# Minibinder design against a deazaflavin-dependent oxidoreductase

The binder covered a patch of exposed strands carrying valine and leucine side chains, bordered by loops rich in lysine and arginine. This surface belonged to a deazaflavin-dependent oxidoreductase of the nitroreductase family, from the Terrabacteria group. All structures and binding effects were predicted by computation, and none was measured.

Target sequence: MPVIELTTIGRKSGQERAVLLTSPLQEGDTLVVVASRGGDDHHPAWYLNLVQNPQVGVVLKGQPKQQMTARVATSAERERMWPTVTATYKGYAGYQSKTDREIPLVLLEPIS

Starting minibinder, 93 residues: QIISSINDLPKGIKTDGGVSLIEVEVETEKEVEKVLKFLEKNFPNVYALKPSYDEDEGVYEIPLLVPNNEFKEVFKALKKKFPKFKIFPLGHP

This is the structural model for those sequences.
Amino acid sequence: MPVIELTTIGRKSGQERAVLLTSPLQEGDTLVVVASRGGDDHHPAWYLNLVQNPQVGVVLKGQPKQQMTARVATSAERERMWPTVTATYKGYAGYQSKTDREIPLVLLEPIS
Amino acid sequence: QIISSINDLPKGIKTDGGVSLIEVEVETEKEVEKVLKFLEKNFPNVYALKPSYDEDEGVYEIPLLVPNNEFKEVFKALKKKFPKFKIFPLGHP
């Protein structure tokens, strides 16, 4: 399960903000990430940022920063992906059980 | 140690299955300093990405890269030392 560095644009400040995430699922060059925030009832800031500005920066160790487009998984995509996501890291199922918020999956897609 | 990018990690550190990830959320720069000093003193093999401030949530986010063999000890120590902070793993063995 790779660790990725995700850079989003702050909604109010317009400044870049970098966080580290794990990607429990990859489909082709698309990286799937989980907006779990440890099961908190509020979305993580990086999720809210990319909903407003879907152009994000992504770094995998040993590679230069690349621009990607973020997209929230549809209900059908989430239903399909969730079993693999939780099989890869059971902690995501635990986080989902802590909140009534349906934890989103985000697809980081290559620009081109 | 504090890094500005995942690419600042030493060559021998593998980020695909080689490390665990812990997120720490705190409210003030002083709390950030306390977490980082605690880790520097007690867990020299832990790397922290430069903390970022989320003005919408009013929190600093401190991403931690932890050697897999130290994950349980680091996680327990953080929760014991800082019981009021939000501390959660994002991937570990």

Each trial applied its mutations to the best design so far, and only the binder was mutated.

## Trial 1: D16W

D16W reduced predicted binding and was discarded. In a binder loop, Asp16 had hydrogen-bonded to the backbone of target Met1 and rested against target Pro2. Tryptophan kept the proline contact but lost the hydrogen bond, which suggested that extra bulk could not make up for a polar link to the target's N-terminus.

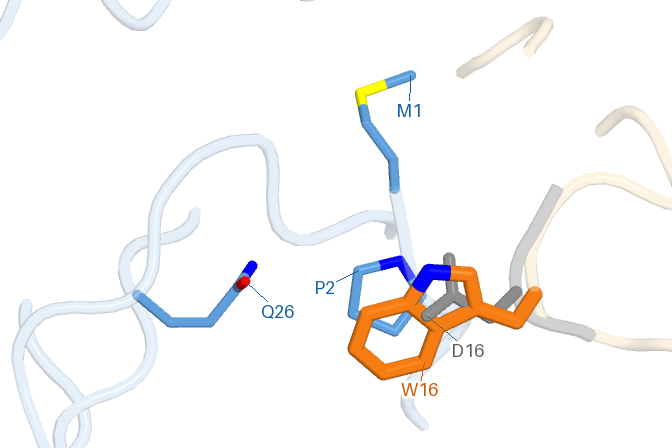
D16W near target Met1, Pro2 and Gln26, with the old side chain in gray, the new one in orange and target residues in blue. In every panel, a dashed line is a polar contact in that particular model; only those that persist from model to model count as bonds in the text.

## Trial 2: Y53W

Predicted binding was essentially unchanged by Y53W, so tyrosine stayed. Both residues, in the binder's fourth strand, hydrogen-bonded to target Arg17 through their backbone. Because that bond did not involve the ring, one aromatic side chain could plausibly stand in for the other.

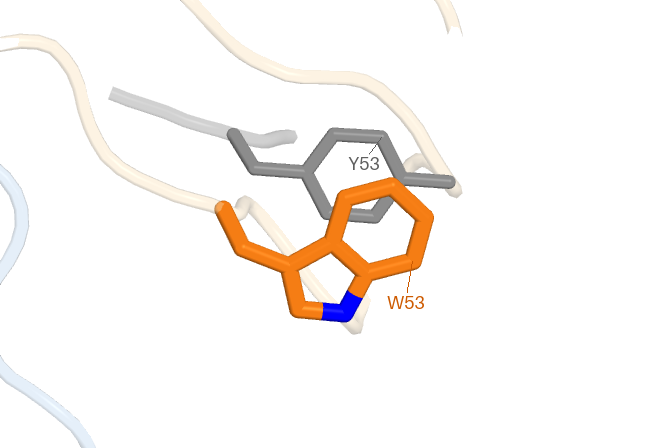
Y53W, with no target residue near enough to be drawn.

## Trial 3: L21Y + Y53Q

L21Y + Y53Q gave a far poorer predicted binder and was dropped. Leu21, in the binder's second strand, had lain against target Leu20, Leu21 and Thr22; tyrosine exchanged target Leu21 for Val3. Binder Gln53 lost the backbone bond to target Arg17. Hydrogen bonds also disappeared from binder Pro10 and Ile13 to target Lys61, and from binder Asp16 to target Met1. The larger ring may have displaced that binder loop, but neither mutation was tested alone.

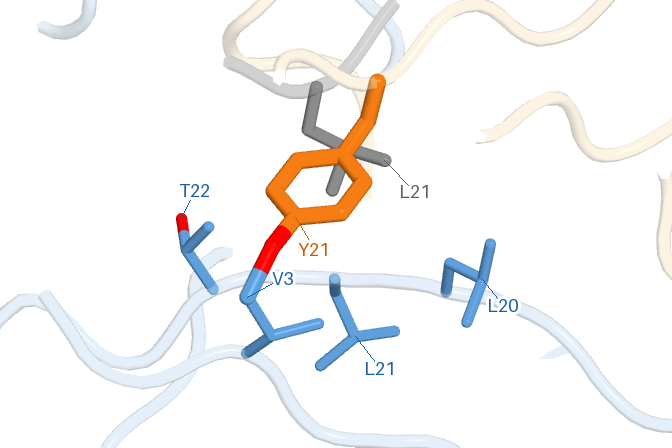
L21Y beside target Val3, Leu20, Leu21 and Thr22.

## Trial 4: S4N + K86D

S4N + K86D was predicted to weaken binding and was not kept. Binder loop position 4 only grazed target Glu5 with either residue. Lys86, in the binder's sixth strand, had sat near the like charge of target Arg37 while forming a salt bridge with target Asp40. Aspartate made no lasting contact with either, and binder Phe88 left target Gly38. The lost bridge may have outweighed any relief from repulsion.

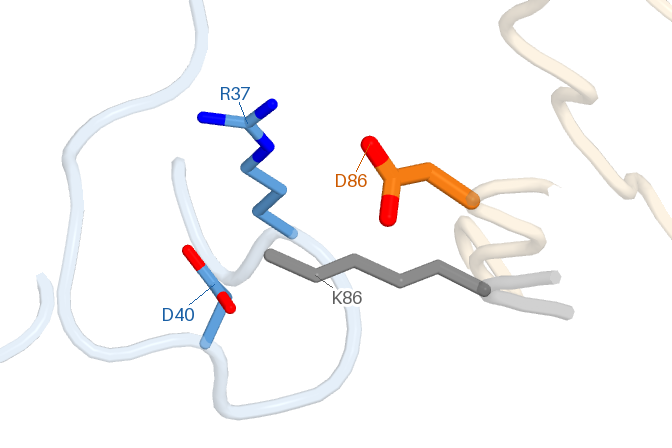
K86D with target Arg37 and Asp40.

## Trial 5: D54S + D56E

With D54S + D56E, predicted binding stayed about level, and neither mutation was adopted. Serine loosened the contact between the binder's fourth strand and target Ala45. In the adjoining loop, binder Glu56 gave up salt bridges to target Arg11 and Lys12 for one to Arg17, plus hydrogen bonds along the target loop from Arg11 to Ser13. One polar network appeared to replace another of similar worth.

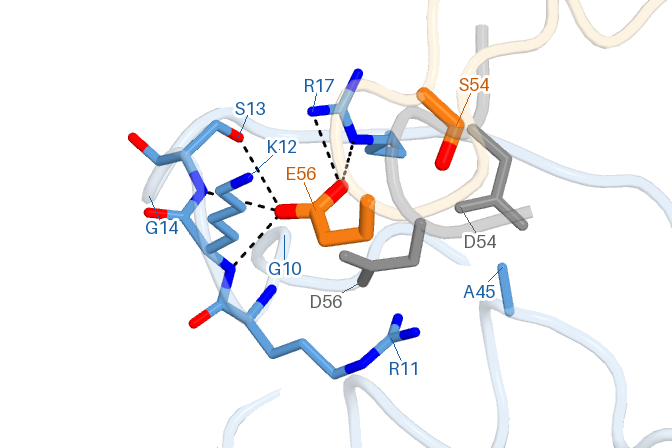
D56E and D54S among target Arg11, Lys12, Ser13, Arg17 and Ala45.

## Trial 6: F88E

F88E sharply reduced predicted binding and was rejected. From the binder's sixth strand, Phe88 had covered target Arg37 and Gly38, whereas glutamate only brushed the glycine and formed no salt bridge with the arginine. Arginine also offers a hydrocarbon stalk and a flat face, and nonpolar contact with it seemed more useful here than an opposite charge.

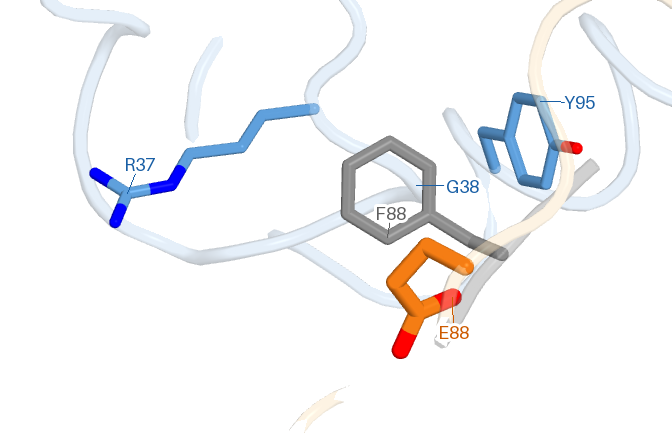
F88E near target Arg37, Gly38 and Tyr95.

## Trial 7: I6M + E55D

I6M + E55D was expected to hurt binding, so the starting design stood. Binder loop residue 6 kept its backbone bond to target Glu5, but methionine shifted from target Val59 and Lys61 toward Val3, Ile4 and Leu20. In another binder loop, the shorter Asp55 lost the hydrogen bond to the backbone of target Ser13. The bridge from binder Lys86 to target Asp40 also went. Either mutation could have been responsible.

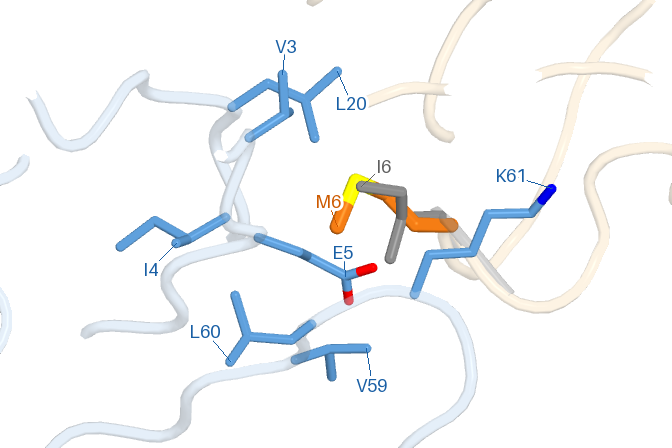
I6M among target Val3, Ile4, Glu5, Leu20, Val59, Leu60 and Lys61.

## Trial 8: G91V

G91V improved predicted binding and was carried forward. Glycine, in the binder's sixth strand, had hardly reached target Met1, Thr22 and Tyr89, while valine settled against them all. A small branched side chain probably filled vacant space, and valine also suits strand geometry. Elsewhere, binder Asp54 gained a salt bridge to target Arg17, although binder Leu9 and Thr15 drew away from target Lys61.

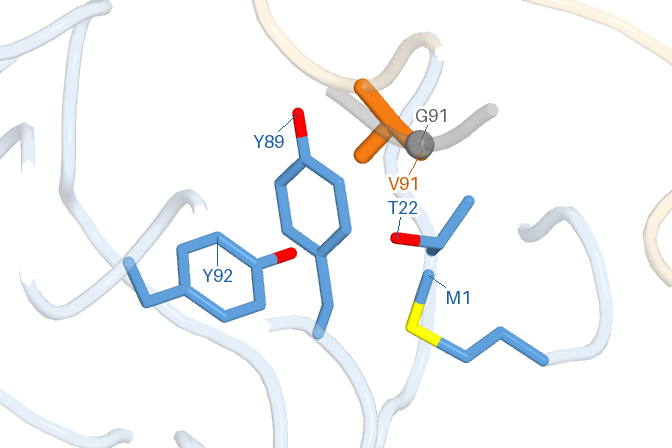
G91V with target Met1, Thr22, Tyr89 and Tyr92.

## Trial 9: L49F

Adding L49F produced a poorer predicted binder than G91V alone, and leucine was retained. Leu49, in the binder's third strand, had touched target Glu5, Ala18, Val19 and Leu20. Phenylalanine lost the valine and gained no new partner. Its rigid ring probably fitted this strand surface less closely than a branched chain.

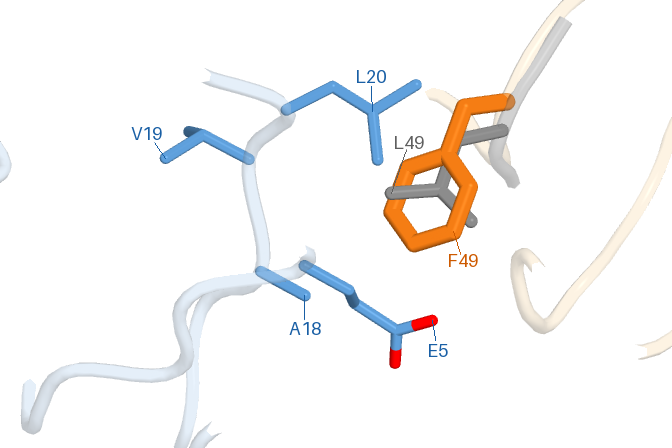
L49F against target Glu5, Ala18, Val19 and Leu20.

## Trial 10: D54E + P63Y

D54E + P63Y was predicted to strengthen binding, and both mutations joined G91V in the best design so far. Binder Glu54 kept the salt bridge to target Arg17 and, being longer, also reached Ala45 and hydrogen-bonded to Asn49 on a target helix. In the binder's fifth strand, Tyr63 added target Val19 to the Leu20 contact that proline had made. Replacing proline also restores a backbone NH, which may have steadied the strand. The gain could not be assigned to either mutation alone.

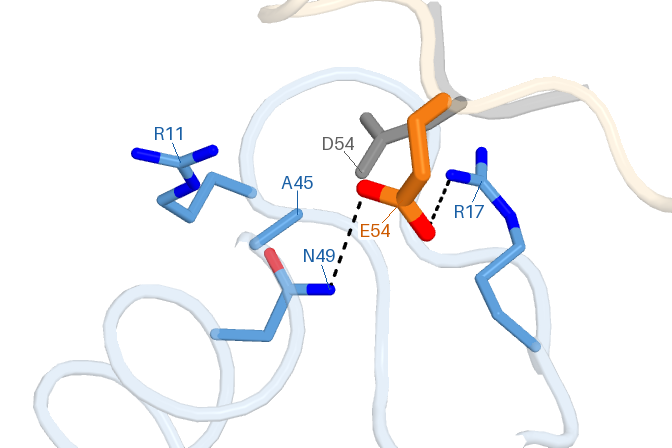
D54E with target Arg11, Arg17, Ala45 and Asn49.

## Trial 11: S5Q + L90A

Predicted binding fell steeply with S5Q + L90A, and the pair was discarded. Binder loop residue Ser5 had hydrogen-bonded to target Glu5, but glutamine found no stable partner. In the binder's sixth strand, Leu90 had leaned on target Arg37 and made a backbone bond to target Tyr95; alanine did neither. Loosening separate parts of the interface at once might explain the size of the drop.

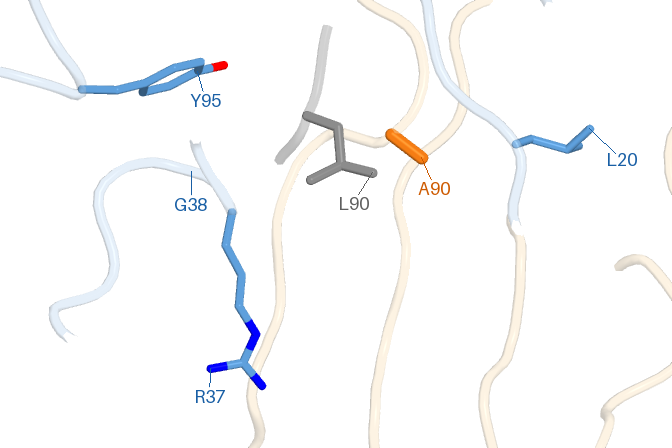
L90A near target Leu20, Arg37, Gly38 and Tyr95.

## Trial 12: V91D

V91D was expected to hurt binding, so valine remained. Binder Asp91 still touched target Thr22 but let go of Met1 and Tyr89. Aspartate is close to valine in size, which pointed to its charge as a poor match for the methionine and the aromatic ring.

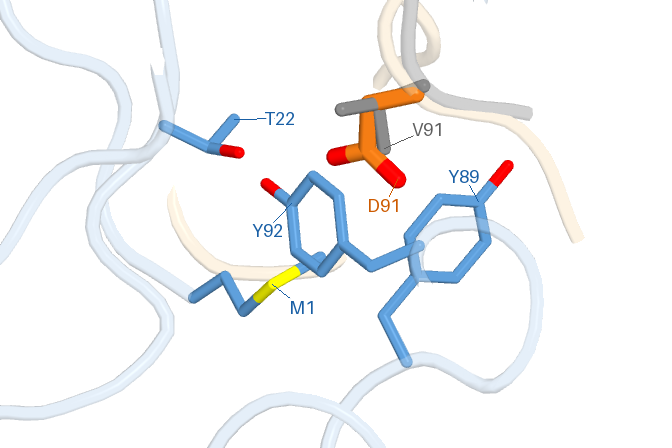
V91D beside target Met1, Thr22, Tyr89 and Tyr92.

## Trial 13: D16E + V91P

D16E + V91P made a much poorer predicted binder and was set aside. Binder Glu16 preserved the contacts with target Met1 and Pro2. Binder Pro91 kept target Met1 and Tyr89 but traded Thr22 for Tyr92, while nearby binder Phe88 and Leu90 lost target Asp40 and Arg37, respectively. Distortion of the sixth strand by proline was a plausible cause, though it was not isolated.

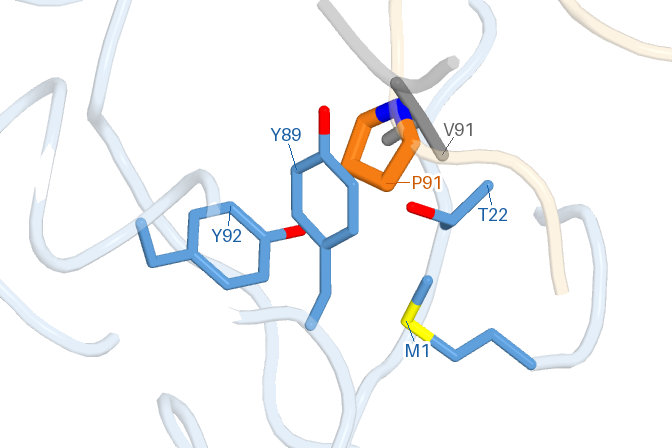
V91P among target Met1, Thr22, Tyr89 and Tyr92.

## Trial 14: L9G

L9G reduced predicted binding and was not carried forward. Binder Leu9 had rested on target Lys61, and glycine replaced that contact with a backbone hydrogen bond. However, binder Ile13 lost its own bond to that lysine, and binder Asp16 no longer lay against target Met1 and Pro2. Glycine's flexibility may have loosened the loop carrying these binder residues.

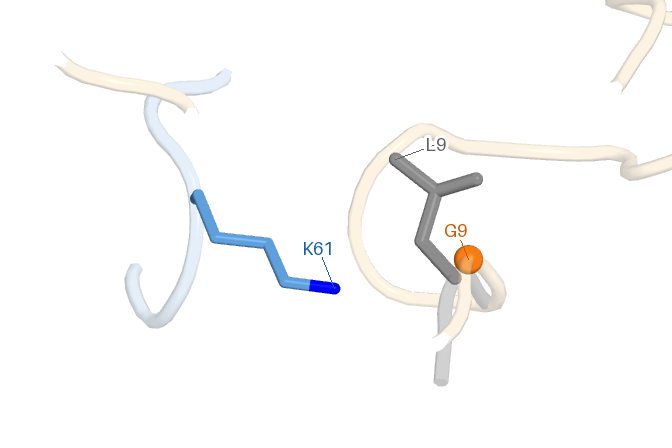
L9G next to target Lys61.

## Trial 15: F88I

F88I left predicted binding about the same, and phenylalanine was kept. Binder Ile88 maintained contact with target Arg37 but not with Asp40, which regained its salt bridge to binder Lys86. An aromatic ring therefore seemed unnecessary, provided that a nonpolar side chain still reached the arginine.

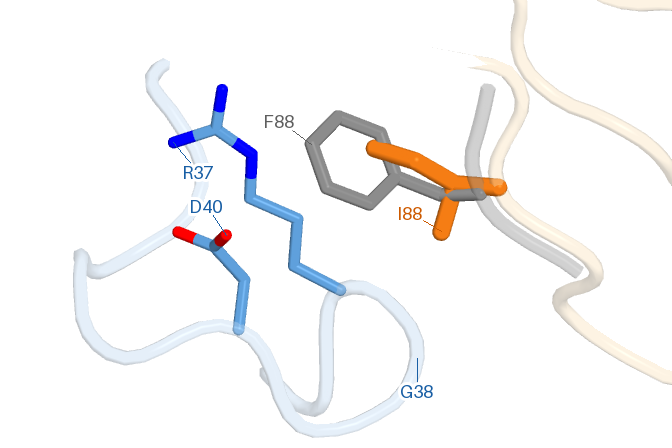
F88I with target Arg37, Gly38 and Asp40.

## Trial 16: F88D

F88D was predicted to weaken binding and was dropped. Where binder Phe88 had met target Arg37 and Asp40, aspartate held no consistent contact, and binder Leu90 also lost the arginine. As with glutamate earlier, the likely cost was the missing nonpolar surface, perhaps compounded by repulsion from target Asp40.

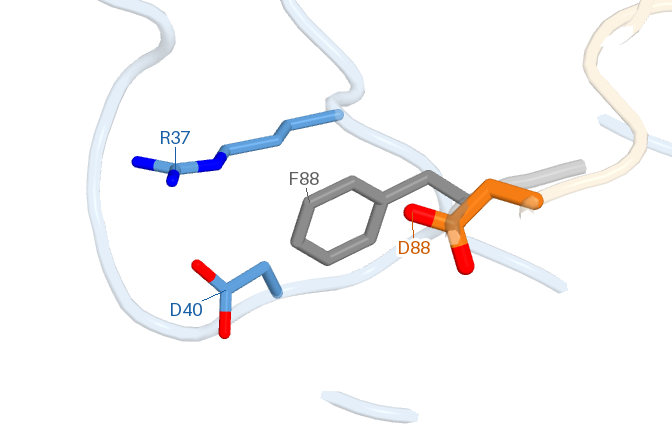
F88D near target Arg37 and Asp40.

## Trial 17: Y53F + D56L

Y53F + D56L had no clear effect on predicted binding, so the best design so far stood. Binder Phe53 kept the backbone bond to target Arg17. Binder Leu56 still lay against target Arg11 and Lys12, without the salt bridges that aspartate had made. Those bridges may have contributed little, as is common when water competes for charged groups.

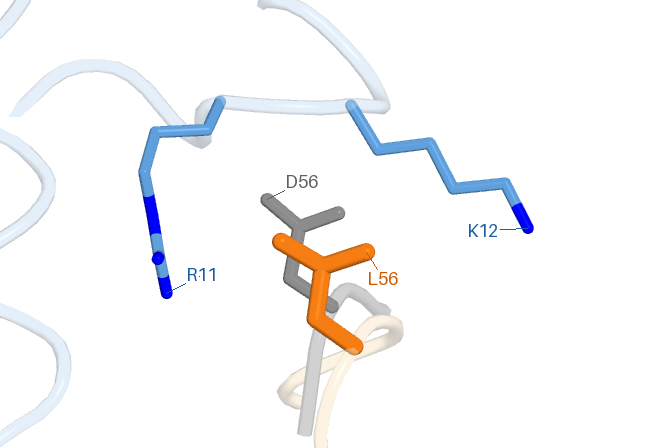
D56L beside target Arg11 and Lys12.

## Trial 18: L21A + F88L

L21A + F88L greatly reduced predicted binding and was rejected. Binder Ala21 scarcely reached target Leu20 and lost target Leu21, while binder Leu88 held neither target Arg37 nor Asp40. Binder Ile13, Thr15 and Asp16 also lost contacts with target Lys61, Val3 and Met1, respectively. Similar loop losses in trial 3 hinted that binder Leu21 supported this region, although the two mutations' effects could not be separated.

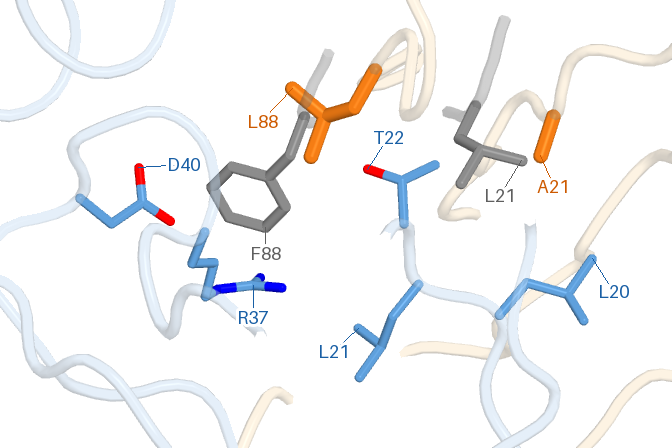
L21A and F88L with target Leu20, Leu21, Thr22, Arg37 and Asp40.

## The final design

The overall best design came from trial 10 and carried D54E + P63Y + G91V. It was a far better predicted binder than the starting design, and its interface was modelled with confidence.

Final sequence: QIISSINDLPKGIKTDGGVSLIEVEVETEKEVEKVLKFLEKNFPNVYALKPSYEEDEGVYEIYLLVPNNEFKEVFKALKKKFPKFKIFPLVHP

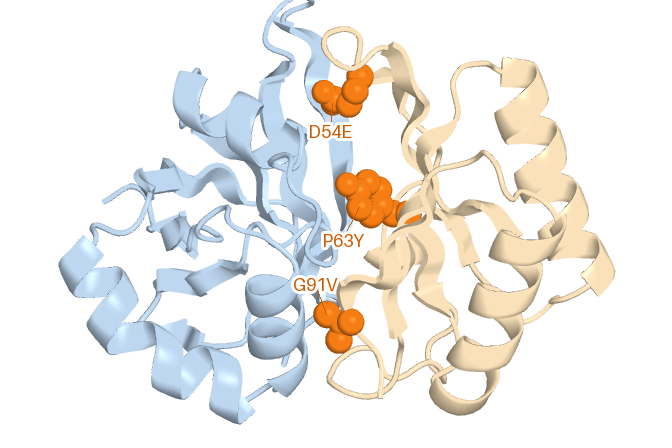
The final complex, with the target in pale blue, the binder in pale orange and the side chains changed by D54E + P63Y + G91V as orange spheres.

## What this target wanted from a binder

The predictions favored a closely fitted nonpolar center, with binder Leu21, Leu49, Tyr63 and Leu65 gathered around target Leu20. The clearest single gain came from a small branched hydrophobic residue at binder position 91, facing target Met1, Thr22 and Tyr89. Target Arg37 was best served by phenylalanine or isoleucine at binder position 88, alongside binder Leu90.

Around that center, the favored design held target Glu5, Lys61 and the N-terminus with the binder loop from Ser5 to Asp16, where Leu9 and Asp16 each outperformed the replacement tried. Binder Glu54 linked target Arg17 and Asn49, though its benefit was seen only together with binder Tyr63. Binder position 53 accepted each aromatic residue tried, and position 56 tolerated glutamate or leucine in paired mutations.

Within the binder, the predictions disfavored acidic residues at 88 and 91, phenylalanine at 49, tryptophan at 16 and glycine at 9. Paired mutations also cautioned, less directly, against resizing Leu21, trimming Leu90, reversing the charge of Lys86 and placing proline at 91. Despite the target's many basic side chains, added negative charge was no substitute for nonpolar contact in these models.